# Swaps in an antibody Fv against an Aeropyrum C2H2-type domain-containing protein

Target, the C2H2-type domain-containing protein from Aeropyrum (possibly a single domain of it): MAGSSIAARVARMAAFGEGLEEGDLSPHLAYAAAQVADLLKWETGVCPFCGRRLQSRRGYYIHLVRVHSGDIARLVDRVAERGASRRGL

Starting Fv, numbered sequentially along each chain: VH: QVQLQQSGAELVRPGTSVKISCKASGYTFTNYIIGWVKQRPGHGLEWIGDIYPGDGDTNYNEKFKGKATLTADTSSSTAYMQLSSLTSEDSAVYFCATQSLMDDYWGQGTTLTVSS VL: DIQMTQSSSSFSVSLGDRTTITCKASEDVKYALAWFQQKPGNAPRLLISGKGVLATGVPSRFSGSGSGKDYTLSITSLQTEDVATYYCQQYLSTSRTFGGGTKLEIK

Predicted structure:
């Protein structure tokens, strides 16, 4: 499968409840992506990253991809690091 | 590199208006809300409202409707809060802020003293 | 508006102790809950958001837990620099409401 970016995969799951496309993701990264998608899950239309109110799930998906792809990638990395990062704590 | 720089302290008389500025730098101003928070001594933090500079959409705490007016100037990357009909209850420190899931940035605070 | 209640306004705690601070929302906030620290004379600082995600630069002795309406901030091995007031905040709705704050003091 040609891979969408991790941000686009997370955004689809967050906006529409679709399953995460895991094909080329390590299990650790796939888990982190799923956790991030749950944090961003469509509830009230308010974007957790920026506070913008979106009127539809499709608008929310487009907003996440176009405005927050970098933020999503960073958050996935942070969640993945949290799961691995017990050394020295 | 993200900075929110607020205008300086204000000493004003009751019944007047004041406009506090919050100049943003180091990020795309139009992509994130600017929120405003009131803090009086002995009181906690009160959310006043916010503005999305990308489209001018505002949200207000009901307590502050008619008291606060939020605007943004995208050409100068500056958000403004105007407070009208000032009373001693409006004496407080006011913060502007932006917040994401991993990071937050706050202005330094603007002290407003309303004194007769 | 979603109301946020922090039942304790202050605690006195010993250095090195484990401390918890609680926050109750008037309705399910679906993990859209953040914790802030504020020291006198300073702006607040984000500590934790979502399902216990630490904000950038926050020491790992801070952790967050909870679900639904009930959330907890934990501080292990309390340090002198942790003397501050702690606020919970919901960010589920457009109205981002704060709890009343909990002040930690060292005895």
């Amino acid at each position: 499968m040609a891979g969408s970016s991790i941000a686009a995969r997370v955004a689809r799951m967050a906006a529409f409840g679709e399953g995460l496309e895991e094909g080329d993701l390590s299990p650790h990264l796939a888990y982190a992506a799923a956790q991030v998608a749950d944090l961003l899950k469509w509830e009230t239309g308010v974007c957790p990253f920026c506070g913008r109110r979106l009127q539809s799930r499709r608008g929310y998906y487009i907003h996440l991809v176009r405005v927050h792809s970098g933020d999503i990638a960073r958050l996935v990395d942070r969640v993945a690091e949290r799961g691995a990062s017990r050394r020295g704590l | 590199q993200v900075q929110l720089q607020q205008s300086g302290a204000e000493l004003v008389r009751p019944g007047t208006s004041v406009k506090i500025s919050c100049k943003a730098s180091g990020y795309t101003f139009t992509n994130y809300i600017i929120g405003w928070v009131k803090q009086r001594p002995g009181h906690g933090l009160e959310w006043i409202g916010d503005i999305y500079p990308g489209d001018g959409d505002t949200n207000y705490n009901e307590k502050f409707k008619g008291k606060a007016t939020l605007t943004a100037d995208t050409s100068s990357s500056t958000a403004y809060m105007q407070l009208s009909s000032l009373t001693s209850e409006d004496s407080a420190v006011y913060f502007c802020a932006t917040q994401s899931l991993m990071d937050d940035y706050w202005g330094q605070g603007t002290t407003l003293t309303v004194s007769s | 508006d979603i109301q946020m209640t922090q039942s304790s306004s202050s605690f006195s705690v010993s250095l090195g102790d484990r401390t918890t601070i609680t926050c109750k929302a008037s309705e399910d906030v679906k993990y859209a809950l953040a914790w802030f620290q504020q020291k006198p004379g300073n702006a607040p600082r984000l500590l934790i958001s979502g399902k216990g995600v630490l904000a950038t630069g926050v020491p790992s002795r801070f952790s967050g837990s909870g679900s639904g309406k009930d959330y907890t901030l934990s501080i292990t091995s309390l340090q002198t620099e942790d003397v501050a007031t702690y606020y919970c905040q919901q960010y589920l709705s457009t109205s981002r409401t704060f709890g009343g704050g909990t002040k930690l003091e060292i005895k």

All structures here were modelled, and each effect on binding was predicted from those models rather than measured.

## 1. VH Asp103→Asn

By the model, VH Asp103→Asn made the Fv less likely to bind. This CDR-H3 aspartate had formed a salt bridge with target Arg74, whereas asparagine found no steady contact. The two are similar in size, so the negative charge probably mattered. The starting Fv remained the working design.

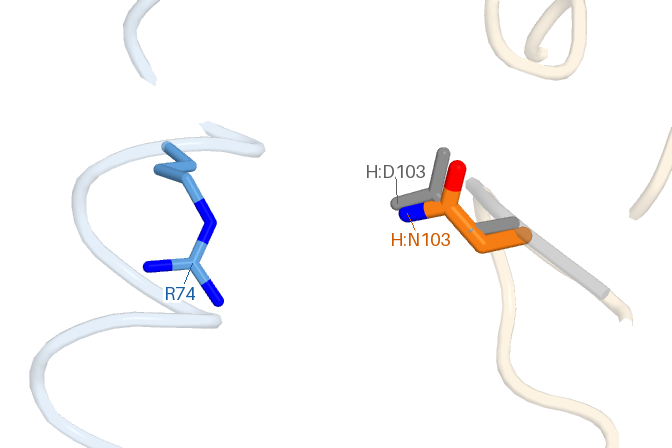
VH Asp103→Asn near target Arg74, with the old side chain gray, the new one orange and target residues blue. Throughout, dashed lines are the polar contacts of just the one model drawn; the description keeps to bonds found in a majority of the models.

## 2. VH Leu101→Val

VH Leu101→Val lowered the predicted likelihood of binding. In CDR-H3, leucine had rested against target Pro48 and Phe49; the shorter valine touched only Phe49. VH Tyr32 also lost its hydrogen bond to target Asp71, and VH Asp57 and Asn59 let go of target Arg53. In this setting, valine seemed to fit the loop less well, and leucine stayed.

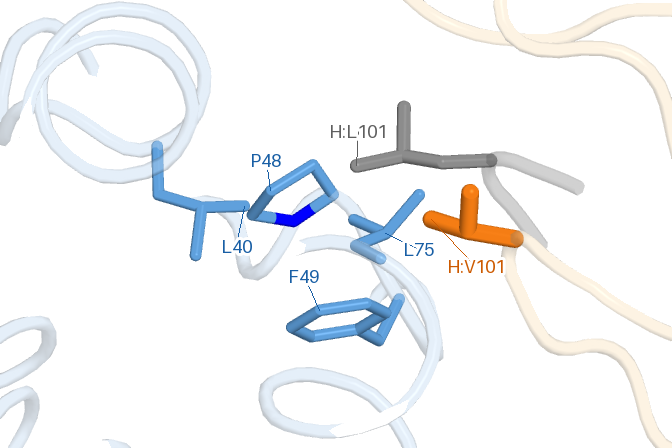
VH Leu101→Val with target Leu40, Pro48, Phe49 and Leu75.

## 3. VH Ser100→Arg

The VH Ser100→Arg mutant was less likely to bind in the model and was dropped. Both residues only grazed target Pro48 and Phe49, but the surroundings shifted. VH Leu101 gained a backbone hydrogen bond with target Pro48, VH Met102 left target Arg74, and target Arg53 traded VH Asp57 and Asn59 for the backbone of VL Tyr91 and Leu92. Arginine may have been too bulky for this spot in CDR-H3.

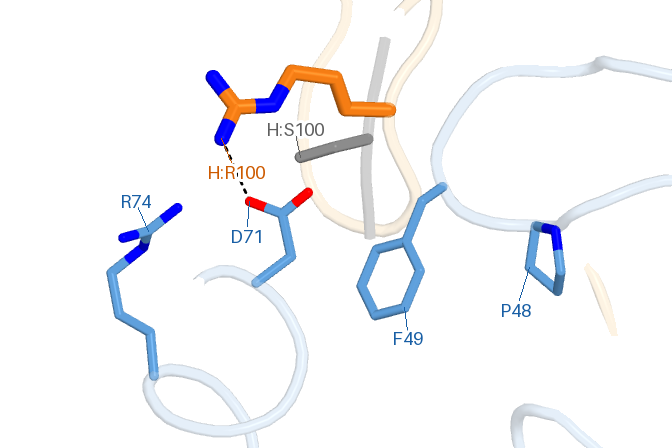
VH Ser100→Arg with target Pro48, Phe49, Asp71 and Arg74.

## 4. VL Lys30→Tyr

With VL Lys30→Tyr, predicted binding became far less likely, so lysine was kept. This CDR-L1 residue had lain against target Glu43, and the mutant could not be placed on the target with confidence. A flexible, positive side chain plausibly suited the acidic neighbor better than a neutral ring.

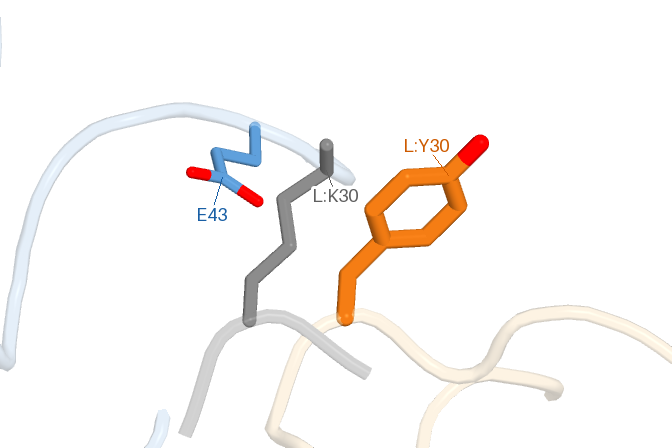
VL Lys30→Tyr beside target Glu43.

## 5. VL Leu92→Trp

The model rated VL Leu92→Trp far less likely to bind. Leucine, in CDR-L3, had packed against target Thr44 and hydrogen-bonded to it through its backbone. The mutant had no reliable binding orientation, perhaps because the indole ring needed more room than this loop offered. The swap was discarded.

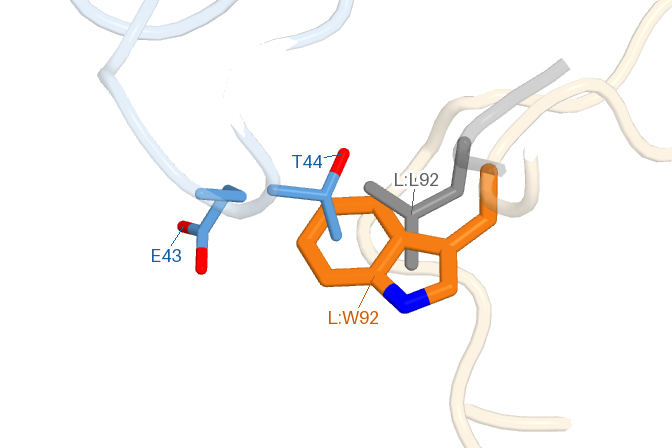
VL Leu92→Trp, laid onto the earlier design's pose, with target Glu43 and Thr44.

## 6. VH Leu101→Trp

VH Leu101→Trp left the Fv less likely to bind, by the model. Tryptophan kept leucine's contact with target Pro48, added hydrogen bonds to its backbone, and reached target Leu39 and Leu40 instead of Phe49. However, VH Asp103 lost its salt bridge to target Arg74, target Arg53 moved from VH Asp57 and Asn59 to the CDR-L3 backbone, and VL Lys51 came near the like-charged target Lys41. The ring apparently fitted at its neighbors' expense, and was not kept.

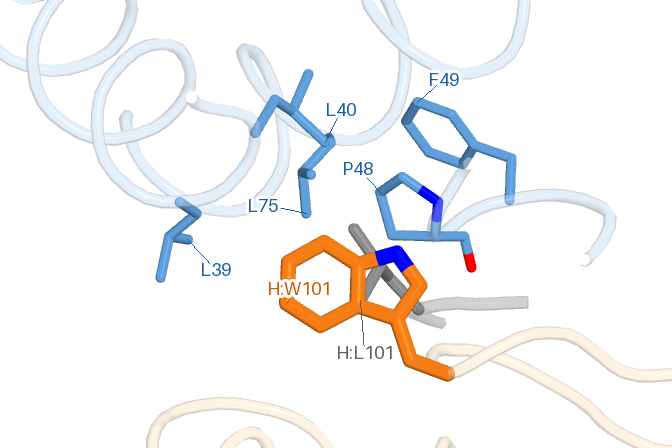
VH Leu101→Trp with target Leu39, Leu40, Pro48, Phe49 and Leu75.

## 7. VH Asp57→Ser

After VH Asp57→Ser, the Fv was predicted to be about as likely to bind as before, and aspartate stayed. Serine made no steady contact, so the CDR-H2 salt bridge to target Arg53 vanished, along with VH Asn59's hydrogen bond to it. These links evidently contributed little, making their loss a weak explanation for mutants 2, 3 and 6.

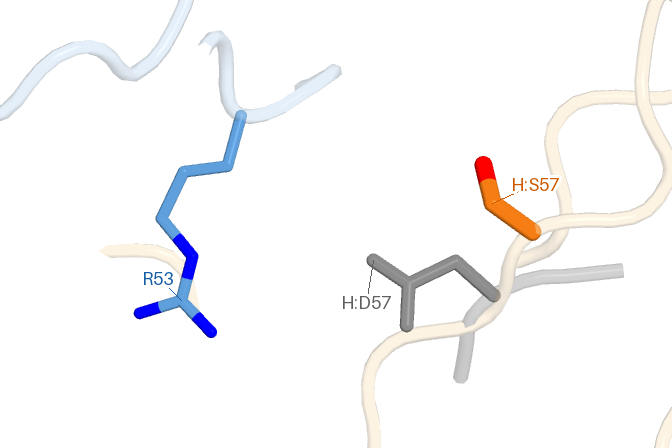
VH Asp57→Ser beside target Arg53.

## 8. VH Asn59→Trp

Binding was less likely for VH Asn59→Trp, according to the model. The CDR-H2 asparagine had hydrogen-bonded to target Arg53; with tryptophan, the complex had no dependable arrangement. Since the previous mutant had tolerated losing that bond, bulk was the likelier problem. Asparagine was retained.

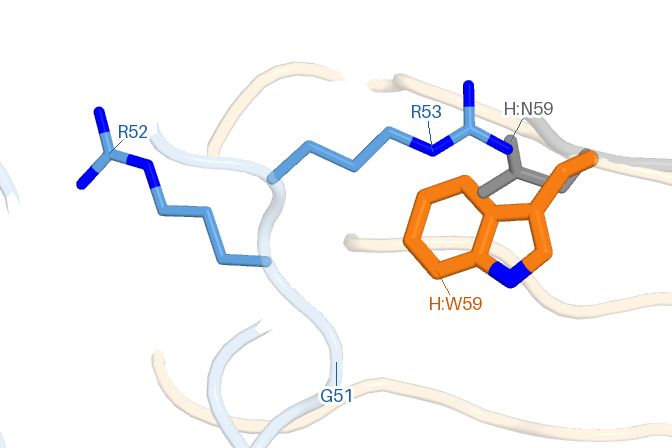
VH Asn59→Trp with target Gly51, Arg52 and Arg53.

## 9. VL Tyr31→Asn

VL Tyr31→Asn made the Fv more likely to bind, by the model. Neither residue touched the target steadily, so contacts did not explain the gain. The smaller side chain may have helped indirectly, by letting CDR-L1 settle differently. This mutant became the working design.

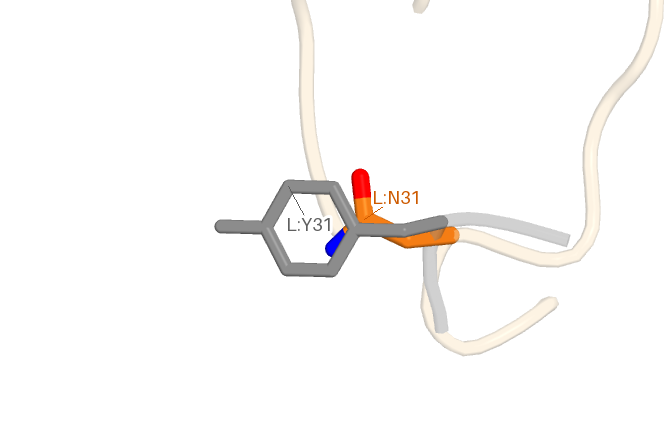
VL Tyr31→Asn, with no target residue close enough to be drawn.

## 10. VL Lys30→His

The model judged VL Lys30→His less likely to bind than the new working design. Lysine had packed against target Glu43, which histidine only brushed. Histidine is shorter and mostly uncharged at neutral pH. As with tyrosine, the result suggested that reach and positive charge were useful here, and lysine stayed.

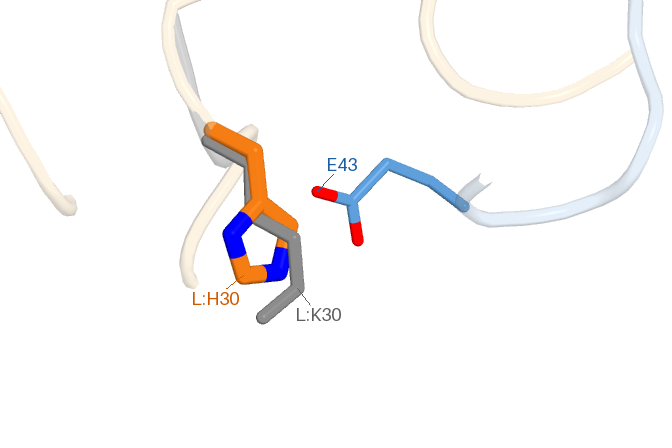
VL Lys30→His beside target Glu43.

## 11. VH Ile33→Arg

With VH Ile33→Arg, the predicted likelihood of binding rose, and the swap joined VL Asn31 in the working design. Isoleucine, in CDR-H1, had packed against target Cys50 and Gly51 and shared a backbone hydrogen bond with Cys50. Arginine kept that bond and the Gly51 contact, and added a hydrogen bond to the Gly51 backbone, despite sitting near the positive target Arg53.

VH Tyr52 now touched target Gly51, and VL Lys51 packed against target Asp38. Meanwhile, VH Asn31 left target Val67, and VH Tyr32 left target His68 and Asp71. The Fv may have shifted into a better fit on the loop.

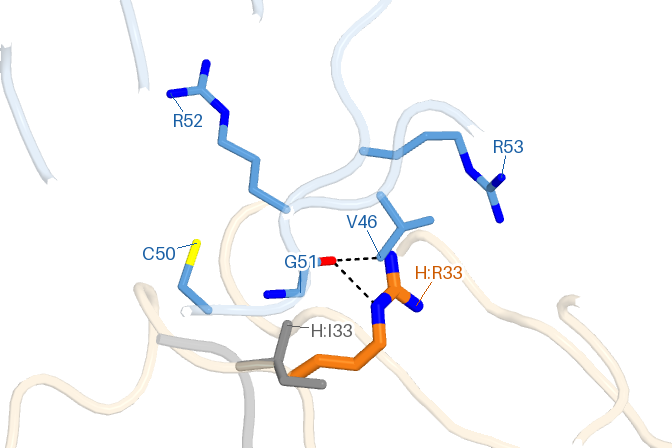
VH Ile33→Arg with target Val46, Cys50, Gly51, Arg52 and Arg53.

## 12. VL Thr56→Ile

VL Thr56→Ile left the modelled chance of binding essentially unchanged and was not adopted. The CDR-L2 threonine had hydrogen-bonded to target Arg74 and Arg78. Isoleucine, lacking a hydroxyl, only skimmed Arg78, but the backbone of VL Ala55 picked up a bond to that arginine, possibly compensating.

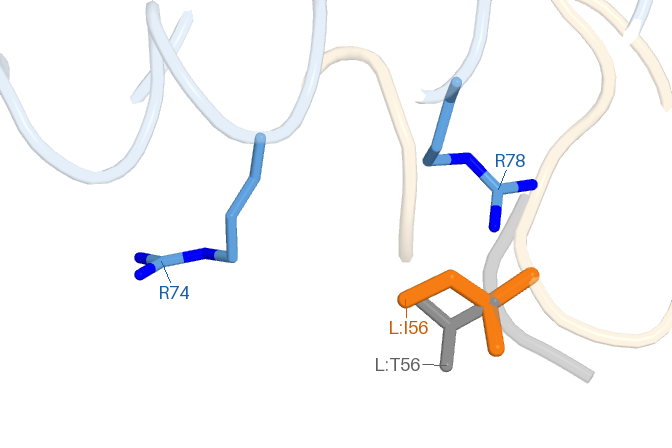
VL Thr56→Ile with target Arg74 and Arg78.

## 13. VH Ser100→Leu

The VH Ser100→Leu mutant was far less likely to bind, by the model. Serine had sat against target Phe49 in the working design, while leucine yielded no trustworthy placement. Both a charged and a hydrophobic replacement had now done worse, pointing to limited space. Serine was kept.

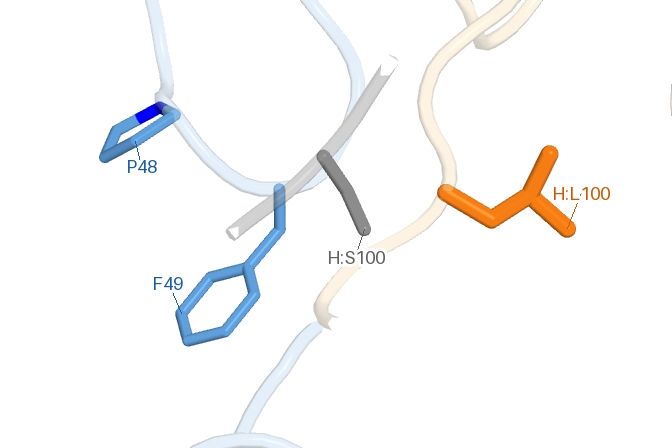
VH Ser100→Leu, laid onto the earlier design's pose, with target Pro48 and Phe49.

## 14. VH Arg33→Asn

VH Arg33→Asn made predicted binding less likely, so arginine stayed. Asparagine preserved the hydrogen bonds to the backbone of target Cys50 and Gly51 and packed against both. Yet the surrounding contacts reverted: VH Asn31 and Tyr32 regained their old partners, while VH Tyr52 and VL Lys51 lost their new packing. The Gly51 bond alone therefore did not account for arginine's advantage, which may have come from how its long side chain seated the Fv.

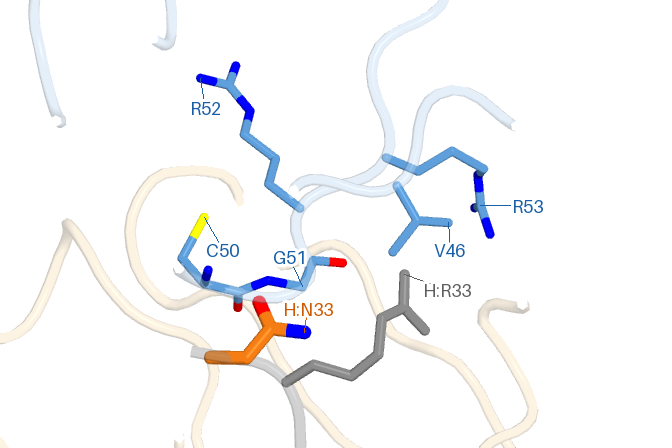
VH Arg33→Asn with target Val46, Cys50, Gly51, Arg52 and Arg53.

## 15. VH Met102→Trp

For VH Met102→Trp, the model gave a lower likelihood of binding. The CDR-H3 methionine had lain along target Arg74, Leu75 and Arg78. Tryptophan lost Arg74, although VH Leu101 gained a contact with target Leu39. A flexible chain probably followed this helix better than a rigid ring, and methionine remained.

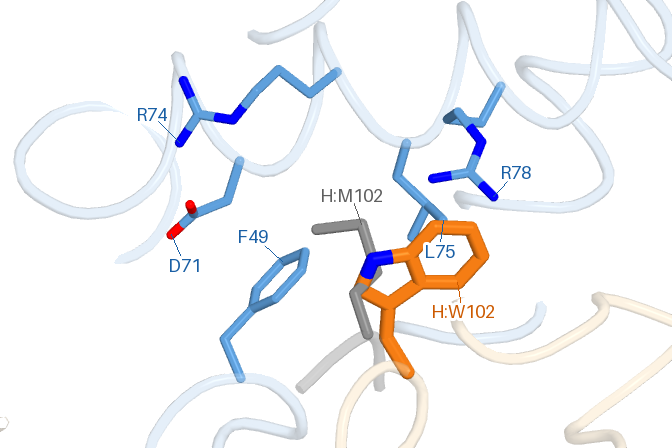
VH Met102→Trp with target Phe49, Asp71, Arg74, Leu75 and Arg78.

## 16. VH Leu101→Val

Made on the current working design, VH Leu101→Val was more likely to bind, by the model, and was kept. Leucine had by now been touching only target Pro48. Valine packed against target Leu39, Pro48 and Phe49 and formed a backbone hydrogen bond with Pro48, while the backbone of framework VL Ser60 bonded to target Arg82.

The same swap had done worse in mutant 2, before VL Asn31 and VH Arg33 were present. One or both presumably changed the fit so that a shorter side chain let CDR-H3 sit closer.

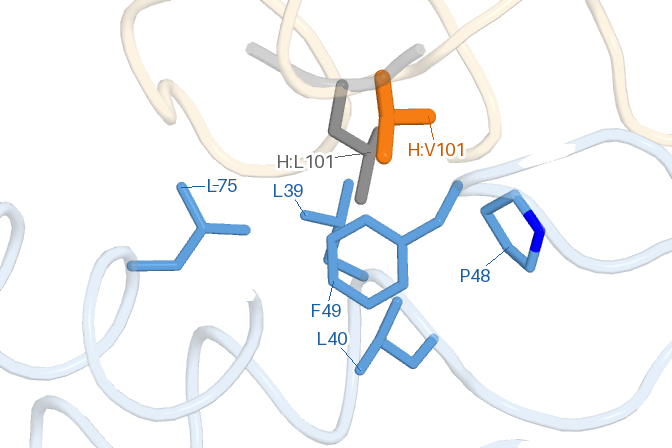
VH Leu101→Val with target Leu39, Leu40, Pro48, Phe49 and Leu75.

## The final design

The best design carried VH Ile33→Arg, VH Leu101→Val and VL Tyr31→Asn. By the model, it was far more likely to bind than the starting Fv, and its interface was predicted with confidence.

Final Fv: VH: QVQLQQSGAELVRPGTSVKISCKASGYTFTNYRIGWVKQRPGHGLEWIGDIYPGDGDTNYNEKFKGKATLTADTSSSTAYMQLSSLTSEDSAVYFCATQSVMDDYWGQGTTLTVSS VL: DIQMTQSSSSFSVSLGDRTTITCKASEDVKNALAWFQQKPGNAPRLLISGKGVLATGVPSRFSGSGSGKDYTLSITSLQTEDVATYYCQQYLSTSRTFGGGTKLEIK

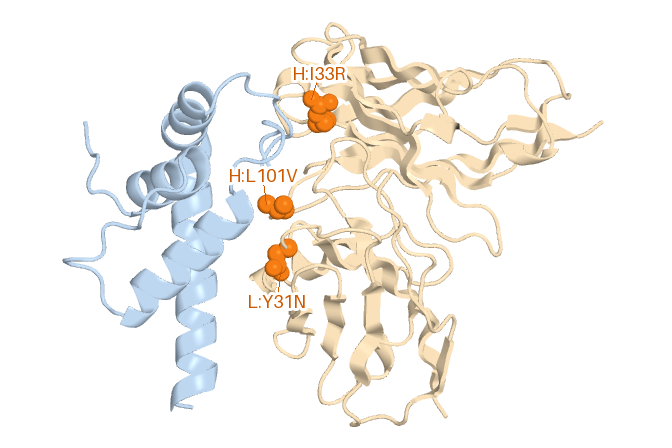
The whole final complex, with the target pale blue, the Fv pale orange and side chains differing from the start as orange spheres.

## What this target wants from a binder

The predictions favored a close fit along the backbone of the target's Pro48–Gly51 loop. This meant a long arginine at VH 33, a small serine at VH 100 and, once VH Arg33 and VL Asn31 were in place, a compact valine at VH 101.

On the target helix bearing Arg74 and Leu75, they favored flexible, hydrophobic methionine at VH 102. They also preferred the negative charge of VH Asp103, although its starting salt bridge was not among the final contacts. Near target Glu43, they favored lysine at VL 30, which ended in a salt bridge with it, and leucine at VL 92. Asparagine at VL 31 helped without steady contact.

The polar side chains at VH 57 and VL 56 appeared dispensable. The clearest thing to avoid was added bulk: tryptophan lowered the predicted chance of binding at VH 59, 101 and 102 and at VL 92, as did larger residues at VH 100 and rings at VL 30.